# Substitutions in an antibody Fv against a HicB family protein

The target is a HicB family protein, with this sequence: MKSQKQFTAIYKKSGSWYLAWVEEIPGVNTQGRTLREAKENLREALSLILETNHLLTLSAFGKNKVVRESLSIAA

Starting Fv, with heavy (HC) and light (LC) chains each numbered sequentially: VH: EVQLVQSGAEVKKPGESLKISCKGSGYSFAYHATSWVRQMPGKGLEWMGFIVPGFDMINYAPSFQGQVTISADKSISTAYLQWSSLKASDTAMYYCARPGGKYFPNVLDSWGQGTLVTVSS VL: DIQMTQSPSSLSASVGDRVTITCRASQSILLALAWYQQKPGKAPKLLIYAASRLQSGVPSRFSGSGSGTDFTLTISSLQPEDFATYYCQQFFTFVSTFGQGTKVEIK

The predicted pose of the binder on its target:
Amino acid sequence: MKSQKQFTAIYKKSGSWYLAWVEEIPGVNTQGRTLREAKENLREALSLILETNHLLTLSAFGKNKVVRESLSIAA
Amino acid sequence: EVQLVQSGAEVKKPGESLKISCKGSGYSFAYHATSWVRQMPGKGLEWMGFIVPGFDMINYAPSFQGQVTISADKSISTAYLQWSSLKASDTAMYYCARPGGKYFPNVLDSWGQGTLVTVSS
Amino acid sequence: DIQMTQSPSSLSASVGDRVTITCRASQSILLALAWYQQKPGKAPKLLIYAASRLQSGVPSRFSGSGSGTDFTLTISSLQPEDFATYYCQQFFTFVSTFGQGTKVEIK
Repeated sequence: MKSQKQFTAIYKKSGSWYLAWVEEIPGVNTQGRTLREAKENLREALSLILETNHLLTLSAFGKNKVVRESLSIAA
Repeated sequence: EVQLVQSGAEVKKPGESLKISCKGSGYSFAYHATSWVRQMPGKGLEWMGFIVPGFDMINYAPSFQGQVTISADKSISTAYLQWSSLKASDTAMYYCARPGGKYFPNVLDSWGQGTLVTVSS
Repeated sequence: DIQMTQSPSSLSASVGDRVTITCRASQSILLALAWYQQKPGKAPKLLIYAASRLQSGVPSRFSGSGSGTDFTLTISSLQPEDFATYYCQQFFTFVSTFGQGTKVEIK
């Protein structure tokens, strides 16, 4: 397996919603009504814009990558 | 069900101010992006910026930063595009638009009908 | 700022022709590309997102391909309703850009 790409997820909360984006590719972004939903949606969005001829799964991110996440809580 | 309804056409003179509107319905307006797109007569599309009101998030294309103001009023589900001093070069069709899916605020699948702004002496 | 350059600026074609439009990004945008169709006096219509994913309700004669910097929109068999201007758009960053457009005209 070649070198793995590492991406940084950013989360921002406002009211009952979460905004999420990939710091390196901010056009990959989503929102969710829970942090879990936002994380799931963000992983799906990221996989859509990475090369589709390489099947990317949640297991590929979980097994071979360290996803560093930041959580920002808006007052 | 998703609709974006824009304010009517405007005829203005250089130096005048203007604020045009885009009312969104059928979705959670405050937590979805609303984008503005300019099209000058006979020209292509130009992305101007977006706002996500519930996250206090606004992004402008560099050429429009400081030239226009994007804002919103969440209580009436309305986004705005505003000029403090119009120029003749602001003559254009202005569209608002939003993403239709749960991803990619700049992938625009729902569009308003457009607001024609004419600025002439 | 990521520049998007379309080619050609215009083309003439007949009903039934295979039409190919290209779009080049000034830097790699992976698959973060969308295609739009616009007819005179109308708002643009989304055709394709994520380079190759067909938007719901768009005819299967439209297809998108490419990744990185070079992208292609193909209409496999041009129909009378396909005479329009086509735009590519990058959504790789929060600051998006459109290509300058490609006008497809009847020959």

All structures and effects on binding described here are computed predictions, not laboratory measurements.

## 1. HC M57F and LC R53F/F94I

HC M57 rests on target L19, LC R53 on target L48, and LC F94 on target W21 and P26. Together, the substitutions are predicted to impair binding severely. No reliable complex emerges, so the loss cannot be traced to one position, and the starting design remains the running best.

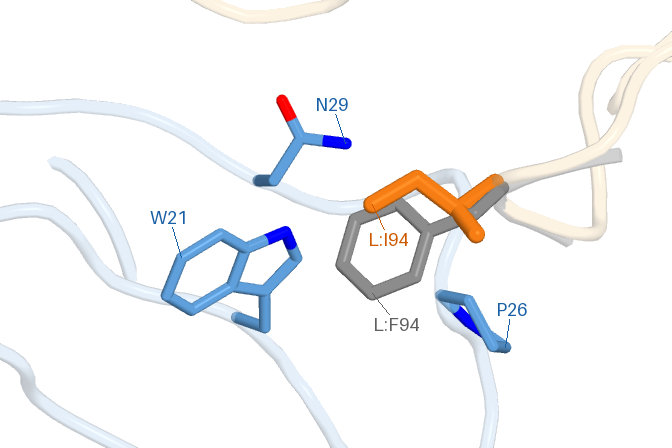
LC F94I near target W21, P26 and N29, with the old side chain gray, the new one orange and target residues blue. Dashes in these pictures mark polar contacts in a single prediction; the text follows the consensus of the predictions, so the two can differ.

## 2. HC S28D/G100A/N106S

HC S28 in CDR-H1 lies against target W17, while HC G100 and N106 in CDR-H3 make no lasting contact. The mutant is predicted to be harmless but brings no gain and is not kept. HC D28 still meets target W17 and the other two positions remain free, which probably explains the tolerance.

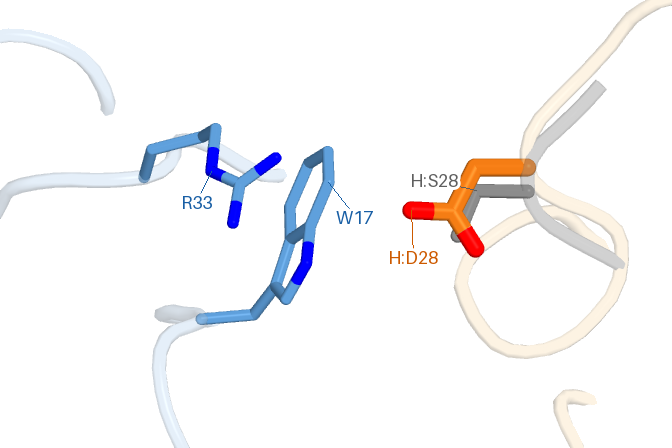
HC S28D with target W17 and R33.

## 3. HC H32F

HC H32 in CDR-H1 hydrogen-bonds to target Q31. Its replacement is computed to be strongly unfavorable and is dropped. The mutant cannot be placed on the target with confidence. A phenyl ring cannot form the histidine's hydrogen bond, which may matter in this sequence background.

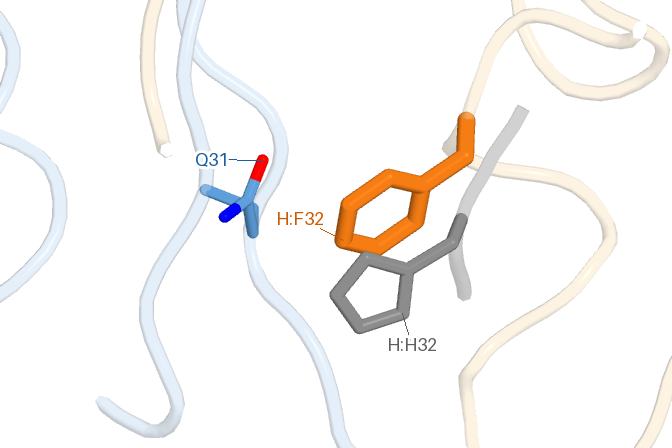
HC H32F beside target Q31.

## 4. LC L30A/L31I/F94L

LC L30 and L31 in CDR-L1 cover target I49, and LC L31 also bonds to it backbone to backbone and reaches target L50 and E51. LC F94 lies on target W21 and P26. The combination is predicted to be very harmful and is discarded. Its binding mode is uncertain, but a shorter side chain, a β-branch and a lost ring could each loosen the nonpolar packing.

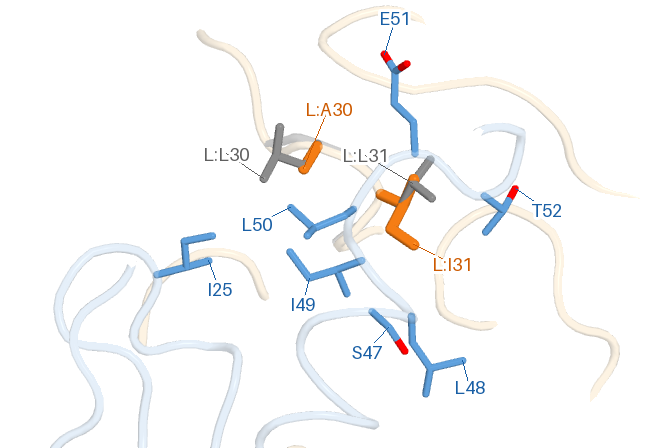
LC L30A/L31I overlaid on the earlier pose, near target I49, L50 and E51.

## 5. HC F55K/F104L and LC R53F

HC F55 spreads across target K12, S14, W17, Y18 and L19, with a backbone hydrogen bond to target K12. HC F104 sits among target V28, A45, L48 and I49 and pairs with the backbone of target N29. LC R53 touches target L48. Predicted binding falls sharply, and the running best stands. No dependable pose is found, plausibly because two well-packed rings are removed at once.

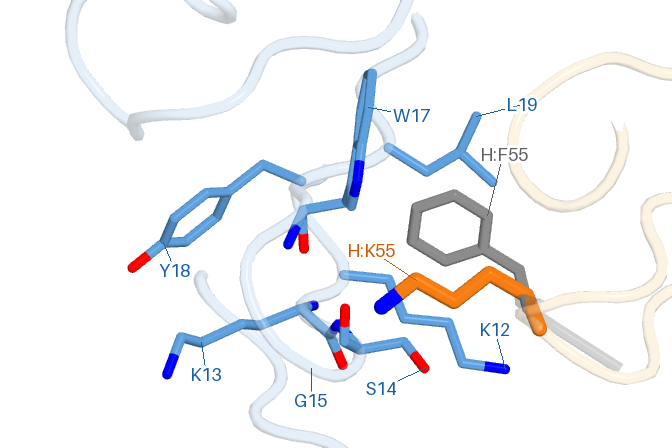
HC F55K overlaid on the earlier pose, among target K12, S14, W17, Y18 and L19.

## 6. HC Y103V and LC L31E

HC Y103 lies along the target helix at N41, E44, A45 and L48, hydrogen-bonding to target E44. LC L31 contacts target I49, L50 and E51. The pair is computed to be highly unfavorable and is set aside. The complex is too uncertain to inspect. Valine may be too short to cover the helix, and glutamate would bring negative charge to a greasy patch beside target E51.

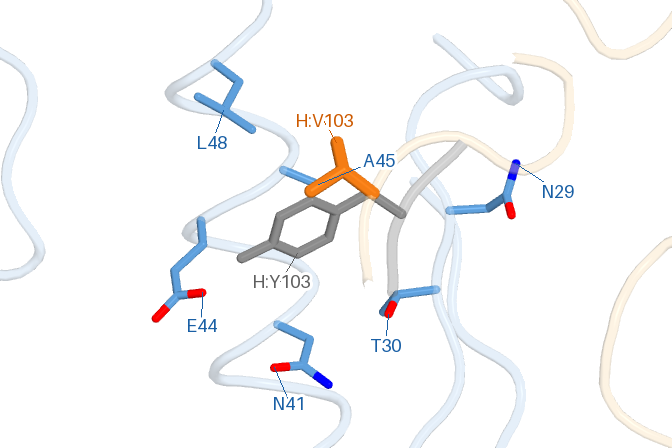
HC Y103V overlaid on the earlier pose, facing target N41, E44, A45 and L48.

## 7. LC L30N/F92P

LC L30 leans on target I49. LC F92 in CDR-L3 touches target I25 and forms a main-chain hydrogen bond with target G27. These substitutions are predicted to impair binding greatly and are not retained. No trustworthy pose results. Proline lacks an amide hydrogen and may disrupt the backbone pairing, while asparagine is a poor partner for isoleucine.

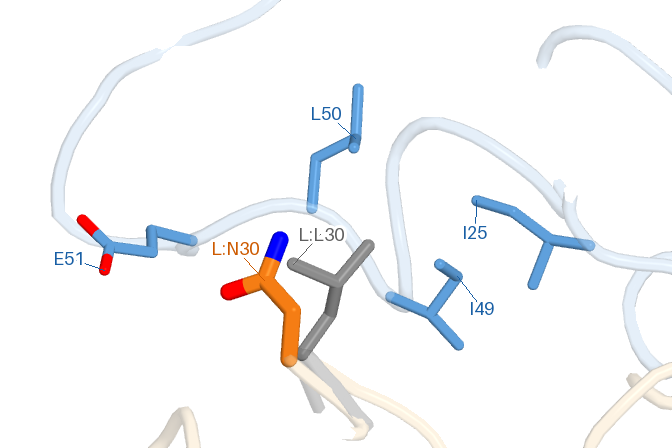
LC L30N overlaid on the earlier pose, near target I25, I49, L50 and E51.

## 8. HC Y31K/G54I/Y103L

HC Y31 contacts target S14 and W17, HC G54 makes a backbone hydrogen bond to target S14, and HC Y103 covers the target helix around E44. The mutant is predicted to be very harmful, leaving the running best unchanged. Its placement is unresolved. Isoleucine may crowd the CDR-H2 turn where glycine approaches the target, though no substitution is tested separately.

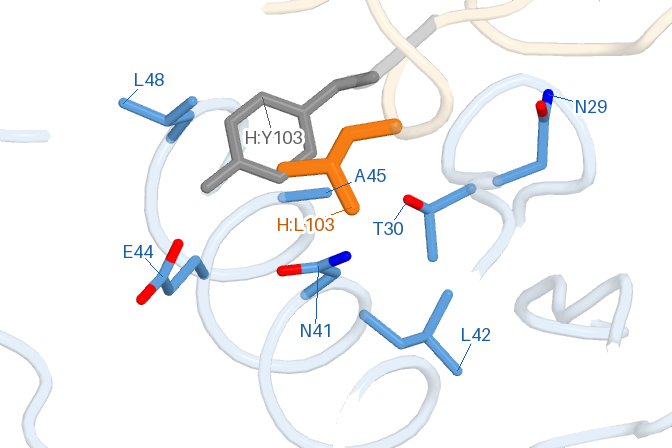
HC Y103L overlaid on the earlier pose, facing target N41, E44, A45 and L48.

## 9. HC V52I

HC V52 in CDR-H2 has no persistent contact with the target. The substitution is predicted to improve binding, and this mutant becomes the running best. HC I52 just reaches target L19. Its extra carbon probably fills a small gap beside that leucine while preserving valine's β-branched shape.

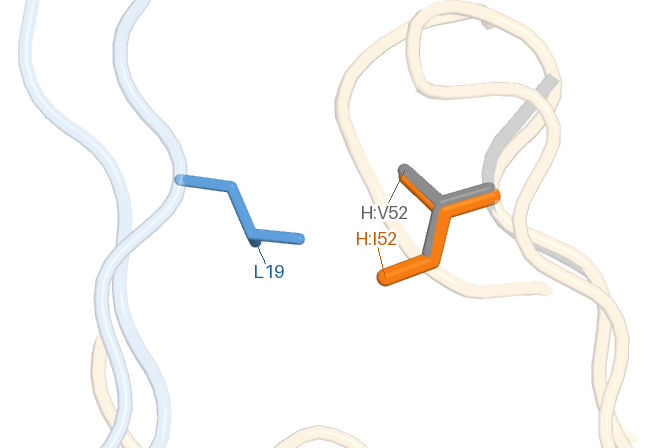
HC V52I next to target L19.

## 10. HC M57F/D109G

In the running best, HC M57 lies on target L19 and W21, and HC D109 in CDR-H3 makes no steady contact. The pair is computed to be favorable, and both substitutions are carried forward. HC F57 meets the same target residues, and HC G109 stays off the target. A rigid ring may fit the leucine and tryptophan better than flexible methionine, but an indirect effect of the glycine is also possible. HC M57F alone is therefore unlikely to explain mutant 1.

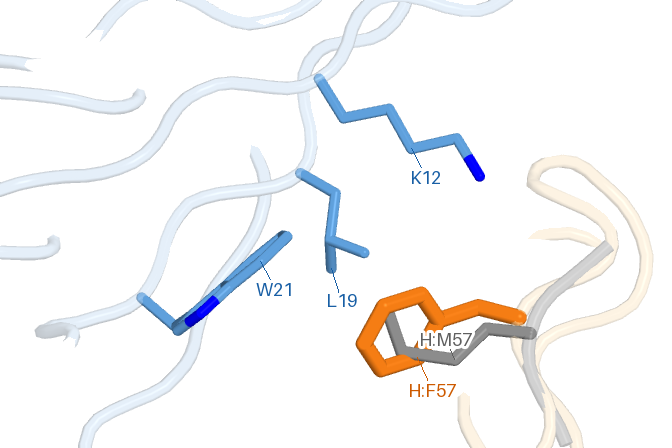
HC M57F with target K12, L19 and W21.

## 11. HC F55Q/F104I and LC F94V

HC F55 covers target K13, S14 and W17 through L19. HC F104 nestles among target V28, A45, L48 and I49, and LC F94 rests on target W21 and P26. Replacing all three is predicted to impair binding severely, and the mutant is dropped. No credible complex is obtained. The smaller side chains presumably leave too much nonpolar target surface uncovered.

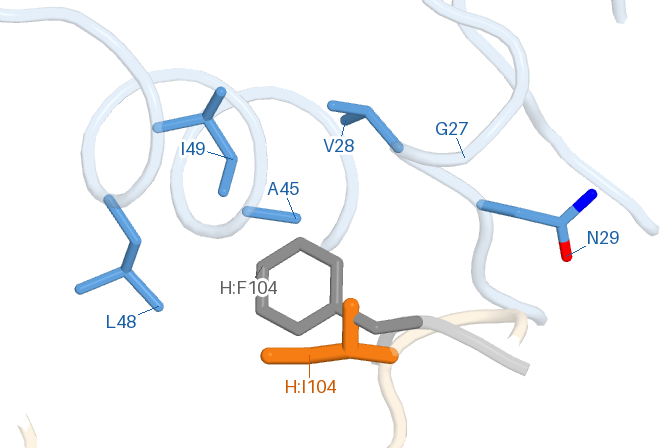
HC F104I overlaid on the earlier pose, near target V28, N29, A45, L48 and I49.

## 12. HC Y31L/F55M/D56P

HC Y31 touches target W17, HC F55 spans the target strands from K12 to L19, and HC D56 grazes target K12. The combination is computed to be strongly unfavorable and is not adopted. HC L31 still meets target W17, but HC P56 has no contact. HC M55 keeps the backbone bond to target K12 yet packs only against target L19 and W21. Also lost are HC I52 on target L19, HC F57 on target W21 and the salt bridge from HC K102 to target E44. Losing the ring or adding proline may shift CDR-H2.

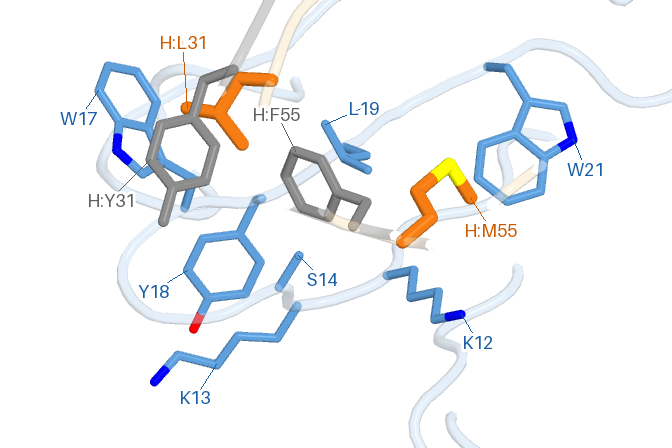
HC Y31L/F55M with target K12, S14, W17, L19 and W21.

## 13. HC F57I

HC F57 lies across target L19 and W21. The substitution is predicted to be harmful, so phenylalanine stays. HC I57 only brushes target K12 and L19. HC Y103 gains a backbone bond with target N29, but HC K102 loses its salt bridge to target E44. The β-branched side chain may fit this site poorly and unsettle contacts farther away.

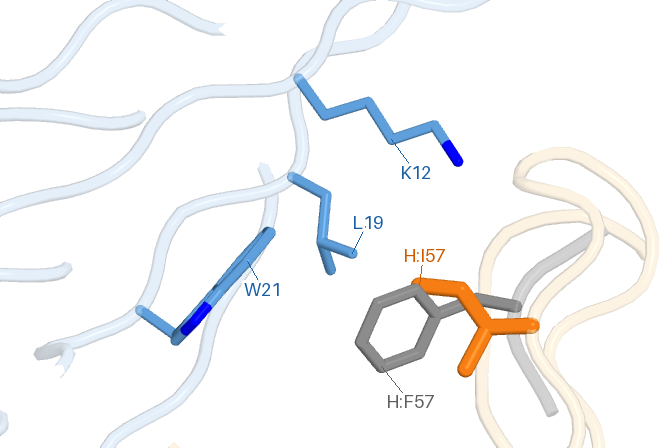
HC F57I with target K12, L19 and W21.

## 14. HC H32F/P105F and LC I29L

HC H32 now makes only marginal contact with target Q31, HC P105 in CDR-H3 touches target N29, and LC I29 skims target I49. This mutant is predicted to improve binding greatly and becomes the running best.

HC F105 packs against target L19, N29 and T30, and both it and HC F104 gain backbone hydrogen bonds to target N29. HC F32 settles on target Q31, HC S28 regains target W17, and LC L29 remains peripheral. Replacing proline adds surface and frees a backbone amide, a plausible but unisolated source of the gain. The contrast with mutant 3 suggests that HC H32F depends on its surroundings.

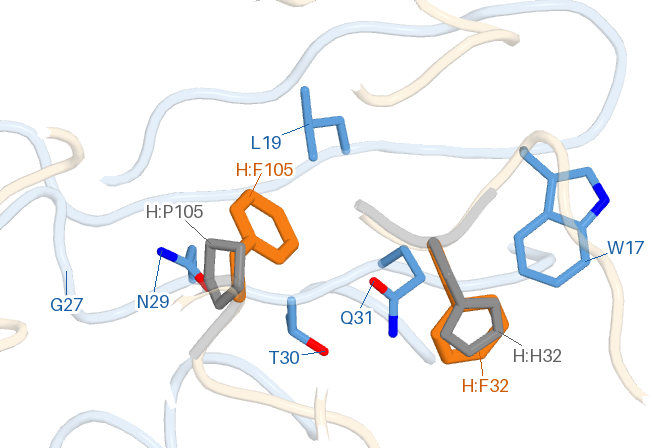
HC H32F/P105F with target W17, L19, N29, T30 and Q31.

## 15. HC F57L

HC F57 still covers target L19 and W21. Leucine here is predicted to be harmless, without advantage, and is not kept. HC L57 contacts target L19 only lightly. HC Y31 gains contacts with target S14 and Q31, and HC F32 with target W17, while HC K102 loses its bond to target Q31 and HC F105 leaves target T30. These shifts may balance out, so the ring appears dispensable in this background.

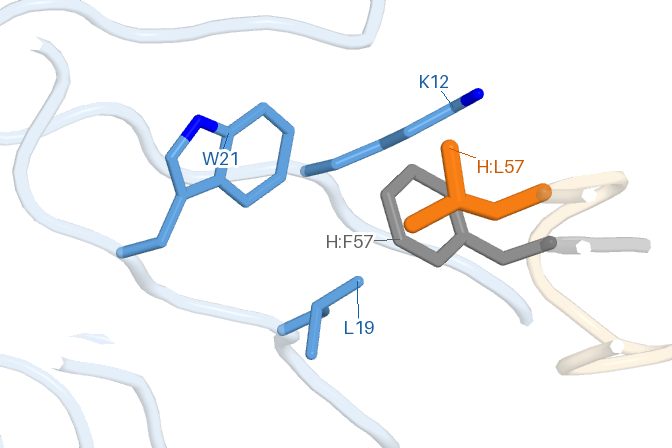
HC F57L with target K12, L19 and W21.

## 16. HC Y103L/F104W/F105D

HC Y103 lines the target helix and hydrogen-bonds to target E44. HC F104 lies between that helix and target V28, and HC F105 covers target L19, N29 and T30. The mutant is computed to be neutral, and the running best stands.

HC L103 retains much of the helix packing but loses the hydrogen bond. HC W104 packs on target A45, L48 and I49 and bonds to the backbone of target A45. HC D105 keeps the backbone bond to target N29 and hydrogen-bonds to target Q31, which HC F32 and K102 release. New polar contacts may offset the lost ones.

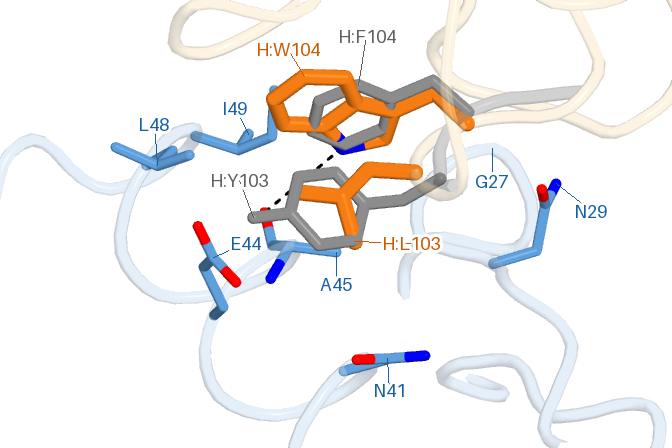
HC Y103L/F104W with target N29, N41, E44, A45, L48 and I49.

## 17. HC F105S and LC F92L/T93N

HC F105 rests on target L19, N29 and T30. LC F92 touches target I25 and pairs with the backbone of target G27, while LC T93 brushes target P26 and G27. The set is predicted to impair binding markedly and is discarded.

HC S105 hydrogen-bonds to target N29 but loses the packing, LC L92 keeps only the backbone pairing, and LC N93 stays marginal. The backbone bonds from HC F55 to target K12 and from HC F104 to target N29 also disappear. Shedding two rings with little compensation is a likely cause.

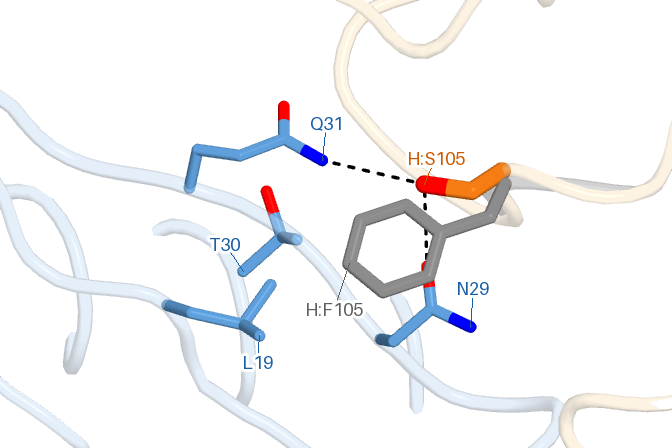
HC F105S with target L19, N29, T30 and Q31.

## 18. HC F32M and LC T93N

HC F32 sits against target Q31, and LC T93 lightly touches target P26 and G27. The pair is predicted to leave binding about the same and is not retained. HC M32 only grazes target Q31, and LC N93 mirrors the threonine's contacts. Both positions seem tolerant here, suggesting that the other substitutions account for mutant 17.

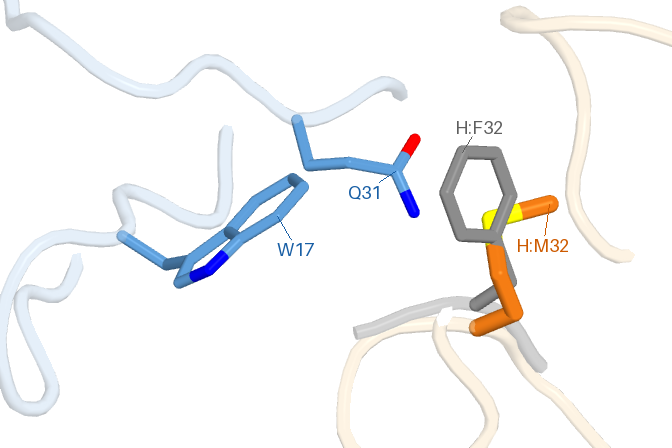
HC F32M with target W17 and Q31.

## The best design and what the target favors

The best design overall is mutant 14, which carries HC H32F/V52I/M57F/P105F/D109G and LC I29L and is predicted to bind far better than the start.

Its sequence is: VH: EVQLVQSGAEVKKPGESLKISCKGSGYSFAYFATSWVRQMPGKGLEWMGFIIPGFDFINYAPSFQGQVTISADKSISTAYLQWSSLKASDTAMYYCARPGGKYFFNVLGSWGQGTLVTVSS VL: DIQMTQSPSSLSASVGDRVTITCRASQSLLLALAWYQQKPGKAPKLLIYAASRLQSGVPSRFSGSGSGTDFTLTISSLQPEDFATYYCQQFFTFVSTFGQGTKVEIK

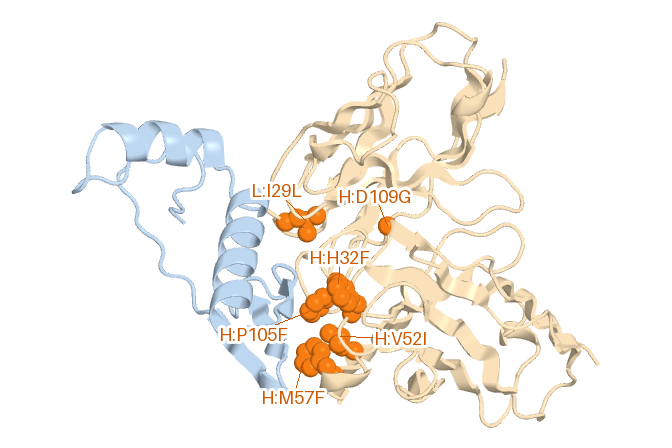
The whole final complex, with the target pale blue, the binder pale orange and side chains that differ from the start as orange spheres.

The predictions favor large nonpolar side chains supported by backbone hydrogen bonds. On the target strands, they favor an aromatic ring at HC 55, glycine at HC 54, and isoleucine at HC 52 beside target L19. HC 57 suits phenylalanine or leucine. HC 105 does best with phenylalanine, although aspartate is tolerated alongside other CDR-H3 substitutions, and both bond to target N29 through the backbone. HC 32 accepts phenylalanine or methionine in the final background.

At the target helix, the predictions favor an aromatic residue at HC 104, tyrosine or possibly leucine at HC 103, and HC K102 opposite target E44. The light chain contributes leucines at LC 30 and 31 around target I49, and phenylalanines at LC 92 and 94 over target I25, P26 and W21.

The predictions disfavor isoleucine at HC 57 and HC H32F alone in the starting sequence. They also disfavor mutants that remove the ring at HC 55, HC 104, LC 92 or LC 94, or put polar residues at LC 30 or 31, although that evidence comes only from combined substitutions.